# A minibinder for bacterial DNA protection during starvation protein 2

The target is DNA protection during starvation protein 2: MDIGINEQDRQEIAHGLSRLLADSYTLYLKTHNFHWNVTGPMFNTLHLMFETQYNELALAVDAVAERIRALGHYAPGSYADYAKLTAIPEAAGTPPKAEDMIRQLVDGHETVCRTARSVFAVVERASDEPSADLLTQRLQVHEKTAWMLRSLLEK

The starting minibinder is: MSEEERRYLRAVEEAARLARKFASMLREMLESGEASESEIELVEYYLALSISAYEEASRRLAAARRRRARRARR

Modelled complex:
């Protein structure tokens, strides 16, 4: 492969994007779980919000995986791989109450932002503009979603 | 249709449905005049997010259709 990015940089970027993919899938699962299980007076609003979020995430994971492939690496594709790579804790057991669902999603979106930012150094060094564009798009969505979710926690 | 086409077509349909629901909520909020600016901003954001998902799913469906058409020509 000779696309103007050396093998070491392509491998390092692909690994960073693989962490982003794992975070995104974990956040997808949490958001989907909370969509099924949310209760309380905000049910209708949260149910639709969570559905919108995990549907957006489902498309985003395709974009991330395709960029990893374009760099010449296989995308991780198993729950076991994601569990090793993600920085987002799973929501195991009994579903939390709606307020805690919102708090956990805020934490998850912020974690994805930190993961995305951790990849920029090598992406910039390699002049990998398509990966930089993807990371920027993901940051804009995750930062705005976290802001909107935090606003629901205000009195 | 291919499995890929079916997946993205479902994504298109779900995004459109969600966009319609948020647009309806926004209309109700604006007509009543009872919603706060922050509540309106929240619904406007999720409407925009639904539209963005619709556009992305539509692009992916079109690409999947082109891949199937290329295979059929061989």
């Amino acid at each position: 492969m000779d696309i103007g990015i050396n093998e070491q940089d392509r491998q390092e970027i692909a690994h960073g994007l693989s962490r982003l993919l794992a975070d995104s899938y974990t956040l997808y699962l949490k958001t989907h779980n909370f969509h099924w299980n949310v209760t309380g007076p905000m049910f209708n609003t949260l149910h639709l919000m969570f559905e919108t979020q995990y549907n957006e995430l489902a498309l985003a994971v395709d974009a991330v995986a395709e960029r990893i492939r374009a760099l010449g690496h296989y995308a991780p594709g198993s729950y076991a791989d994601y569990a090793k790579l993600t920085a987002i804790p799973e929501a195991a057991g009994t579903p939390p109450k709606a307020e805690d669902m919102i708090r956990q999603l805020v934490d998850g979106h912020e974690t994805v932002c930190r993961t995305a930012r951790s990849v920029f150094a090598v992406v910039e060094r390699a002049s990998d503009e398509p990966s930089a564009d993807l990371l920027t798009q993901r940051l804009q969505v995750h930062e705005k979603t976290a802001w909107m979710l935090r606003s629901l926690l205000e009195k | 249709m291919s499995e890929e086409e079916r997946r993205y077509l479902r994504a298109v349909e779900e995004a459109a449905r969600l966009a319609r629901k948020f647009a309806s909520m926004l209309r109700e909020m604006l007509e009543s005049g009872e919603a706060s600016e922050s509540e309106i901003e929240l619904v406007e954001y999720y409407l925009a997010l639904s539209i963005s998902a619709y556009e992305e799913a539509s692009r992916r469906l079109a690409a999947a259709r082109r891949r199937r058409a290329r295979r059929a020509r061989r």

All the structures and binding effects here come from computation, not experiment.

## Around the target's E51 and M148

Our first variant, E14Q+L42I, outperforms the starting design in silico. The binder's E14 sits near the target's E51, acid beside acid, whereas neutral Q14 just brushes the target's N55. On the binder's second helix, I42 keeps leucine's contacts with the target's M49 and M148 and adds S151 and L152. Either charge relief or wider packing could explain the gain. Both mutations enter the template, the best design so far, on which each new variant is built.

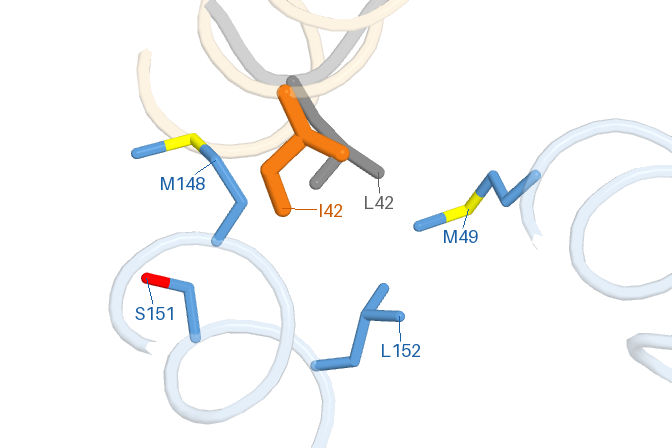
L42I beside the target's M49, M148, S151 and L152, with the old side chain gray, the new one orange and target residues blue. Each close-up shows one of several predicted models, with close polar atoms joined by dashes; only those that persist from model to model count as bonds in the text.

Next, K21I leaves predicted affinity about the same. Lysine and isoleucine both rest against the target's L48, suggesting that a stretch of hydrocarbon is enough here. The binder's neighboring F22 loses touch with the target's M49, and we keep K21.

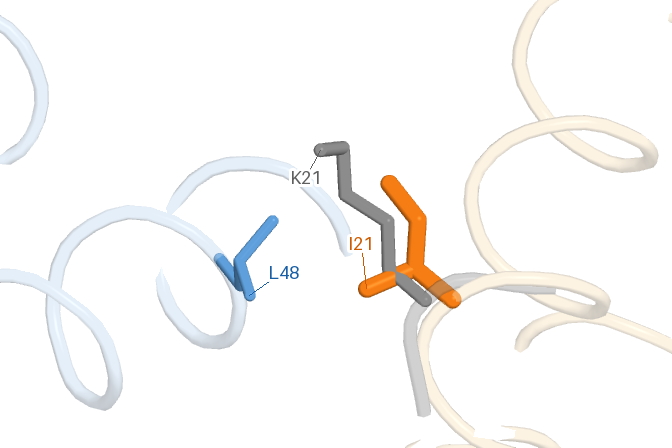
K21I next to the target's L48.

## The middle of the binder's two helices

With R17Q+L49Y+A53G, affinity is expected to fall sharply. In the template, R17 forms a salt bridge with the target's E51, L49 lies against its T52 and E56, and A53 grazes its L59. The variant has no reliable docked structure, so we can only speculate: a charge pair is gone, tyrosine may be too bulky, and glycine tends to loosen helices.

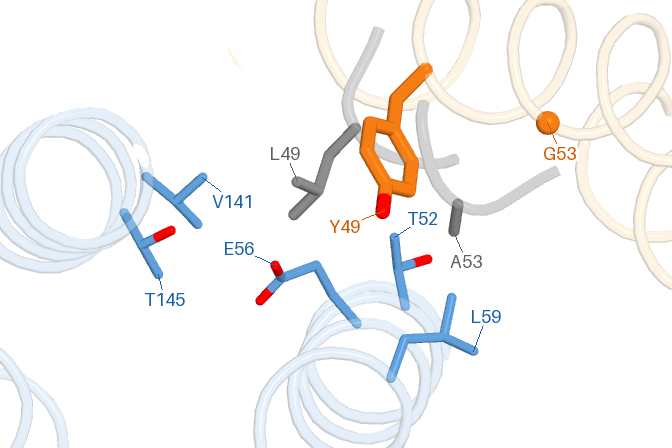
L49Y and A53G with the target's T52, E56, L59, V141 and T145.

R7K+R17M+L18F also underperforms badly in silico. The template's R7 pairs with the target's D62 and hydrogen-bonds to the backbone of A58, while L18 nestles against the target's E51 and T52. Lysine preserves the charge at 7, but methionine cannot form a salt bridge at 17, and a ring at 18 may not fit. The variant's placement is too uncertain to tell.

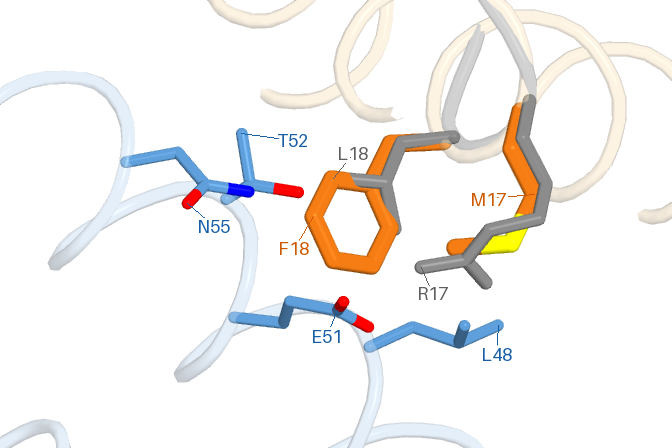
L18F and R17M near the target's L48, E51, T52 and N55, with the variant overlaid on the earlier design's pose.

For R7V+L18F+L49Q, we again expect a large loss of affinity, and no convincing binding mode emerges. Valine gives up the charge facing the target's D62, and glutamine puts a polar group where leucine lay on its T52 and E56. L18F recurs, which makes it suspect, though it is never tested alone.

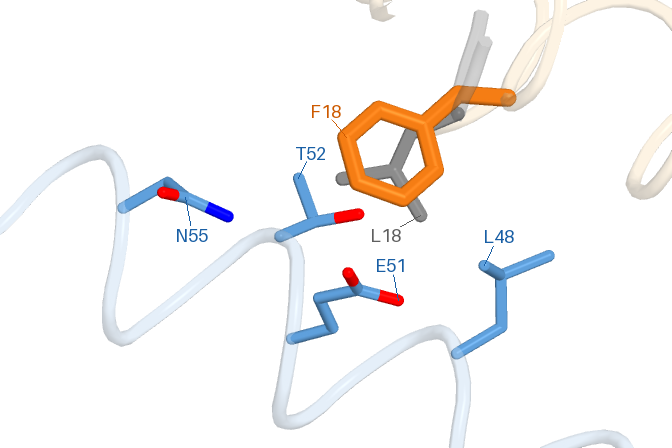
L18F among the target's L48, E51, T52 and N55.

Y46T+A57W falls far behind the template in silico. The binder's Y46 spreads across the target's M49, T52 and Q53 and hydrogen-bonds to Q53, a span threonine is too short to cover. Meanwhile, tryptophan needs much more room than A57 occupies against the target's L59. Either could be responsible, since the new complex cannot be modelled with confidence.

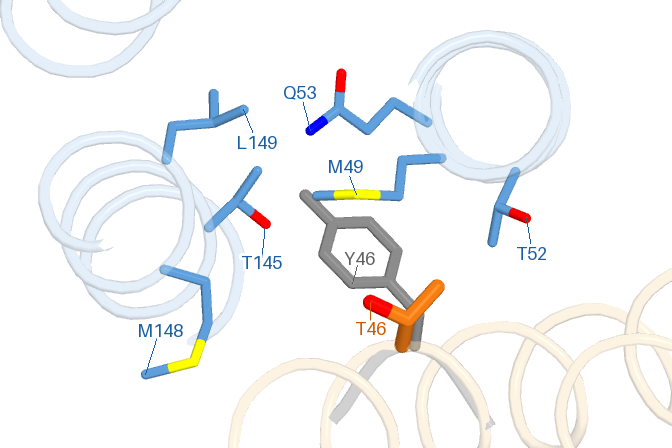
Y46T with the target's M49, T52, Q53, T145, M148 and L149, the variant superimposed on the earlier design's pose.

## Along the binder's first helix

Y8W+Q14G is expected to reduce affinity greatly. W8 still covers the target's L59 and touches D62, but loses tyrosine's hydrogen bond to that acid. G14 makes no lasting contact and may destabilize the helix. Further away, the binder's R7 lets go of the target's A58 backbone and its A57 leaves L59, so this whole end seems disturbed.

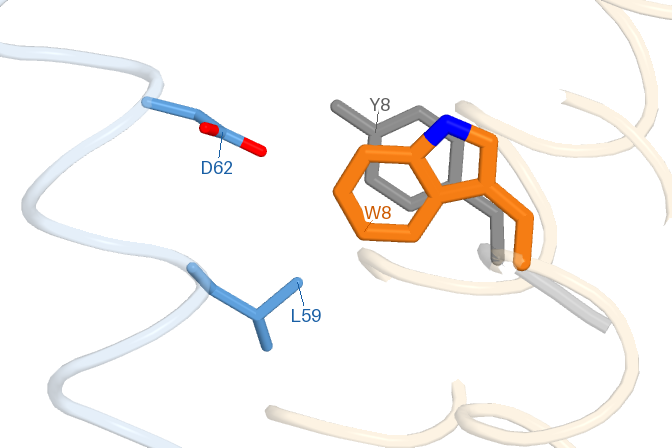
Y8W against the target's L59 and D62.

F22W is expected to enhance affinity. Like phenylalanine, tryptophan covers the target's L48 and M49, but it also hydrogen-bonds to T52, something a phenyl ring cannot offer. The binder's L18 trades the target's T52 for N55, and its I42 slips off S151. Because this mutation stands alone, it gets the credit, probably for adding a polar bond while preserving hydrophobic packing. W22 joins the template.

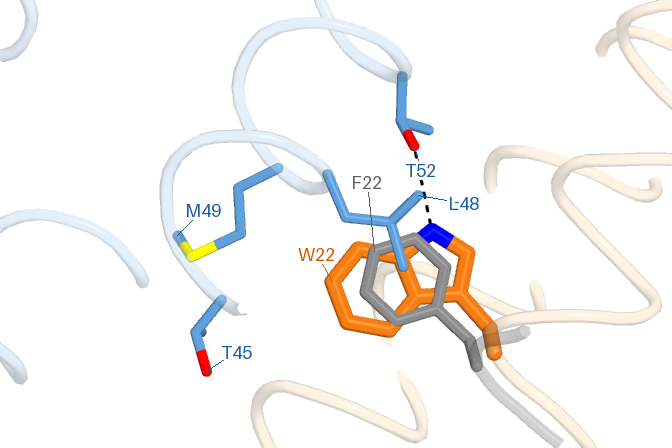
F22W with the target's T45, L48, M49 and T52.

R17Q+L18A+L49V underperforms this new template by a wide margin in silico. It removes the salt bridge to the target's E51 and shortens two leucines: L18, which lies on the target's E51 and N55, and L49, on its T52 and E56. The middle of the interface may be left underfilled, but there is no dependable structure to confirm that.

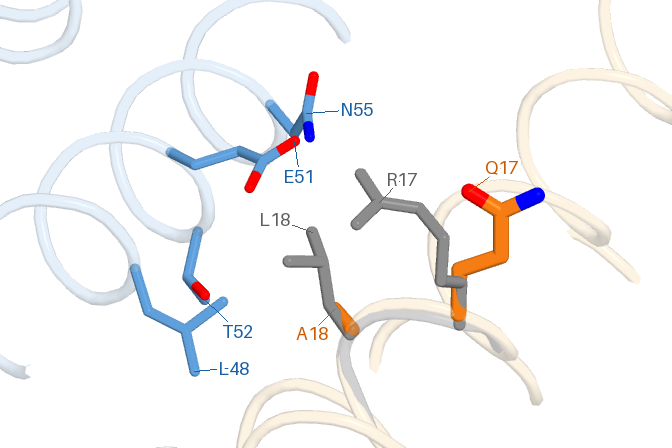
L18A and R17Q near the target's L48, E51, T52 and N55.

## The two ends of the interface

E41L+R60P brings a steep expected reduction in affinity. E41 only skims the target's M148, whereas L41 sits against both W147 and M148. At the other end, P60 loses arginine's salt bridge to the target's E66. The binder's R7 also parts from the target's D62, and its Y8 and E56 from L59. Proline disrupting the helix is a plausible cause, and could mask any benefit from L41.

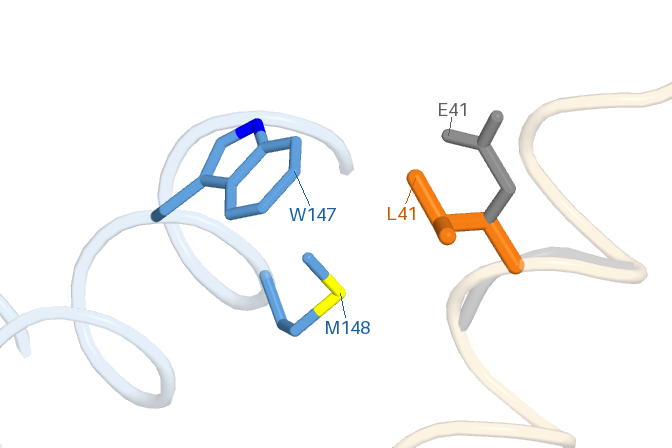
E41L beside the target's W147 and M148.

R7E+W22H+S38G underperforms in silico. E7 turns the salt bridge with the target's D62 into a meeting of like charges. H22 keeps the hydrogen bond to the target's T52 and the contact with L48, but the smaller ring misses M49. G38 gives up serine's faint touch on the target's S151. Repulsion and thinner packing may both contribute.

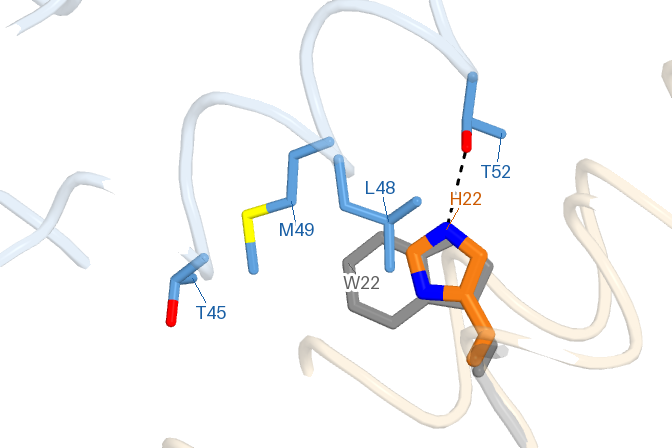
W22H with the target's T45, L48, M49 and T52.

W22Y alone is expected to reduce affinity. Tyrosine lies against the target's L48 and T52 and hydrogen-bonds to both T52 and the L48 backbone, yet it no longer covers M49. The binder's L18 returns from the target's N55 to T52, and its I42 regains S151. Extra hydrogen bonding evidently does not compensate. Tryptophan's advantage may lie in combining the T52 bond, which phenylalanine lacks, with M49 packing, which histidine and tyrosine lack.

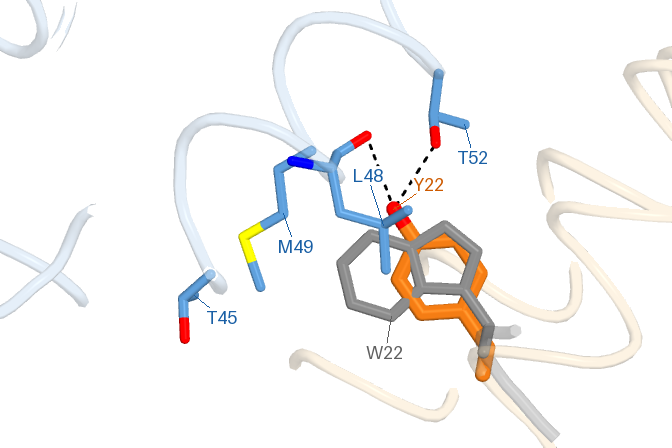
W22Y amid the target's T45, L48, M49 and T52.

## The patch around the target's M49 and M148

W22Y+I42A+Y45W underperforms heavily in silico. Y22 again gives up packing against the target's M49, though it bonds to that residue's backbone. A42 retains only the target's M148, losing M49 and L152. W45 keeps tyrosine's contacts with the target's K144, T145 and M148 and the bond to T145, but merely rests on V141 instead of bonding to its backbone. The loss exceeds that of W22Y alone, implicating one or both added mutations.

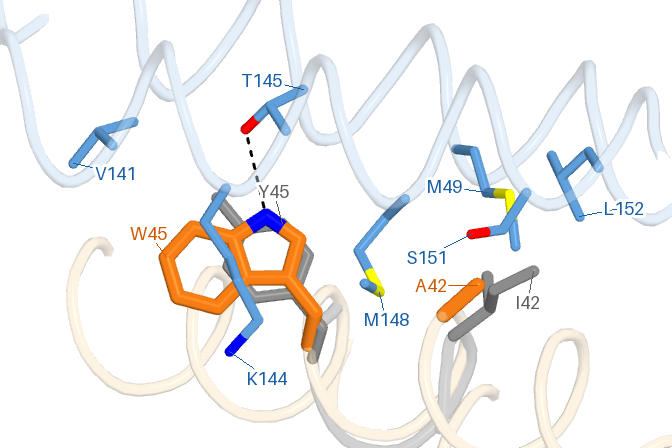
Y45W and I42A with the target's M49, V141, K144, T145, M148, S151 and L152.

We expect R7H+I42V+Y45I to reduce affinity substantially too. Histidine is a poor substitute for arginine's charge beside the target's D62, and valine offers less surface to its M49, M148 and L152. Isoleucine cannot make tyrosine's hydrogen bonds to the target's V141 and T145. These remain chemical arguments, because the variant finds no trustworthy position on the target.

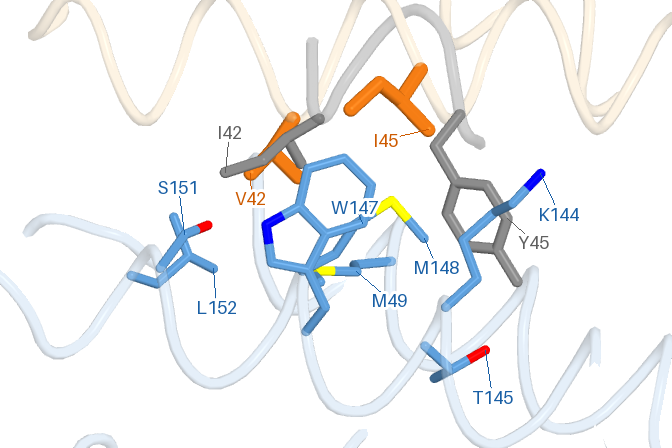
Y45I and I42V near the target's M49, K144, T145, W147, M148, S151 and L152.

## Along the target's helix from M49 to D62

R7N performs on a par with the template in silico. Asparagine loses the salt bridge to the target's D62 and makes no persistent contact, while the binder's R60 moves against D62. The bridge therefore looks dispensable, and its loss alone is unlikely to explain the earlier setbacks involving position 7. The template retains R7.

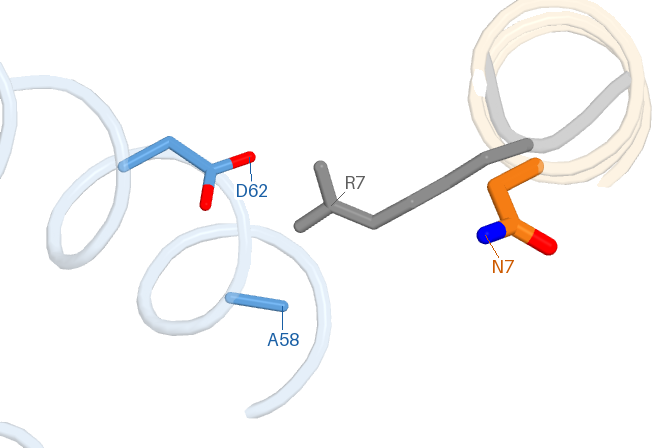
R7N near the target's A58 and D62.

I42L+S50A+A53T outperforms the template in silico, and all its mutations are kept. L42 meets the same target residues as isoleucine: M49, M148 and L152. A50, like serine, only grazes the target's T52. T53 lightly touches the target's N55 and E56 as well as L59, while the binder's A57 loses L59. These contacts do not clearly explain the gain, though leucine and alanine both favor helices more than the residues they replace.

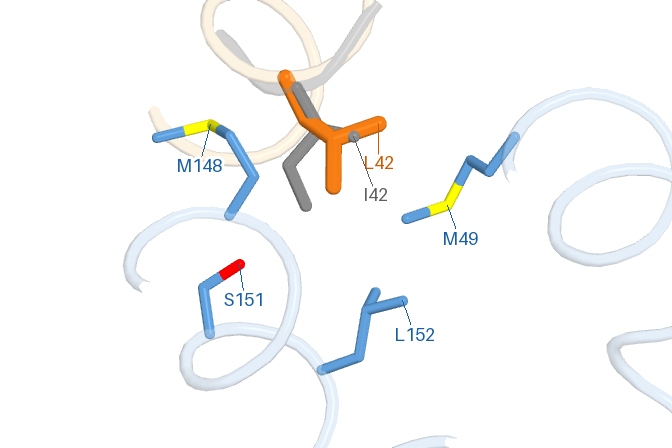
I42L with the target's M49, M148, S151 and L152.

## What this target wants from a binder

That last variant is the best overall. It carries E14Q+F22W+S50A+A53T, with leucine restored at 42, and far outperforms the start in silico, with a confidently modelled interface.

The final sequence is: MSEEERRYLRAVEQAARLARKWASMLREMLESGEASESEIELVEYYLALAISTYEEASRRLAAARRRRARRARR

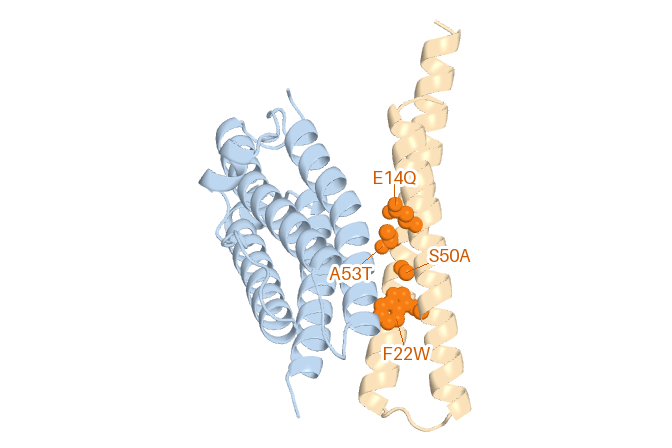
The whole final complex, with the target pale blue, the binder pale orange and side chains that differ from the start as orange spheres.

The predictions favor large hydrophobic side chains around the target's L48, M49 and M148, with aromatics that also hydrogen-bond. The clearest case is the binder's W22, which covers L48 and M49 while bonding to T52. Leucine or isoleucine suits position 42. Tyrosines are retained at 45, bonding to the target's V141 backbone and T145; at 46, bonding to its Q53; and at 8, bonding to its D62.

In the middle, the favored designs keep leucines at binder positions 18 and 49, with small residues at 50 and 53. Facing the target's acids, they have R17 for E51, R60 for E66 and a neutral Q14. Evidence for all of these, and for the tyrosines, comes from combined mutations. Positions 7 and 21 appear more forgiving, tolerating asparagine and isoleucine respectively.

With the same caution about combinations, the predictions argue against acids facing the target's E51 or D62, glycine or proline within the helices, and shrinking the side chains that fill the interface.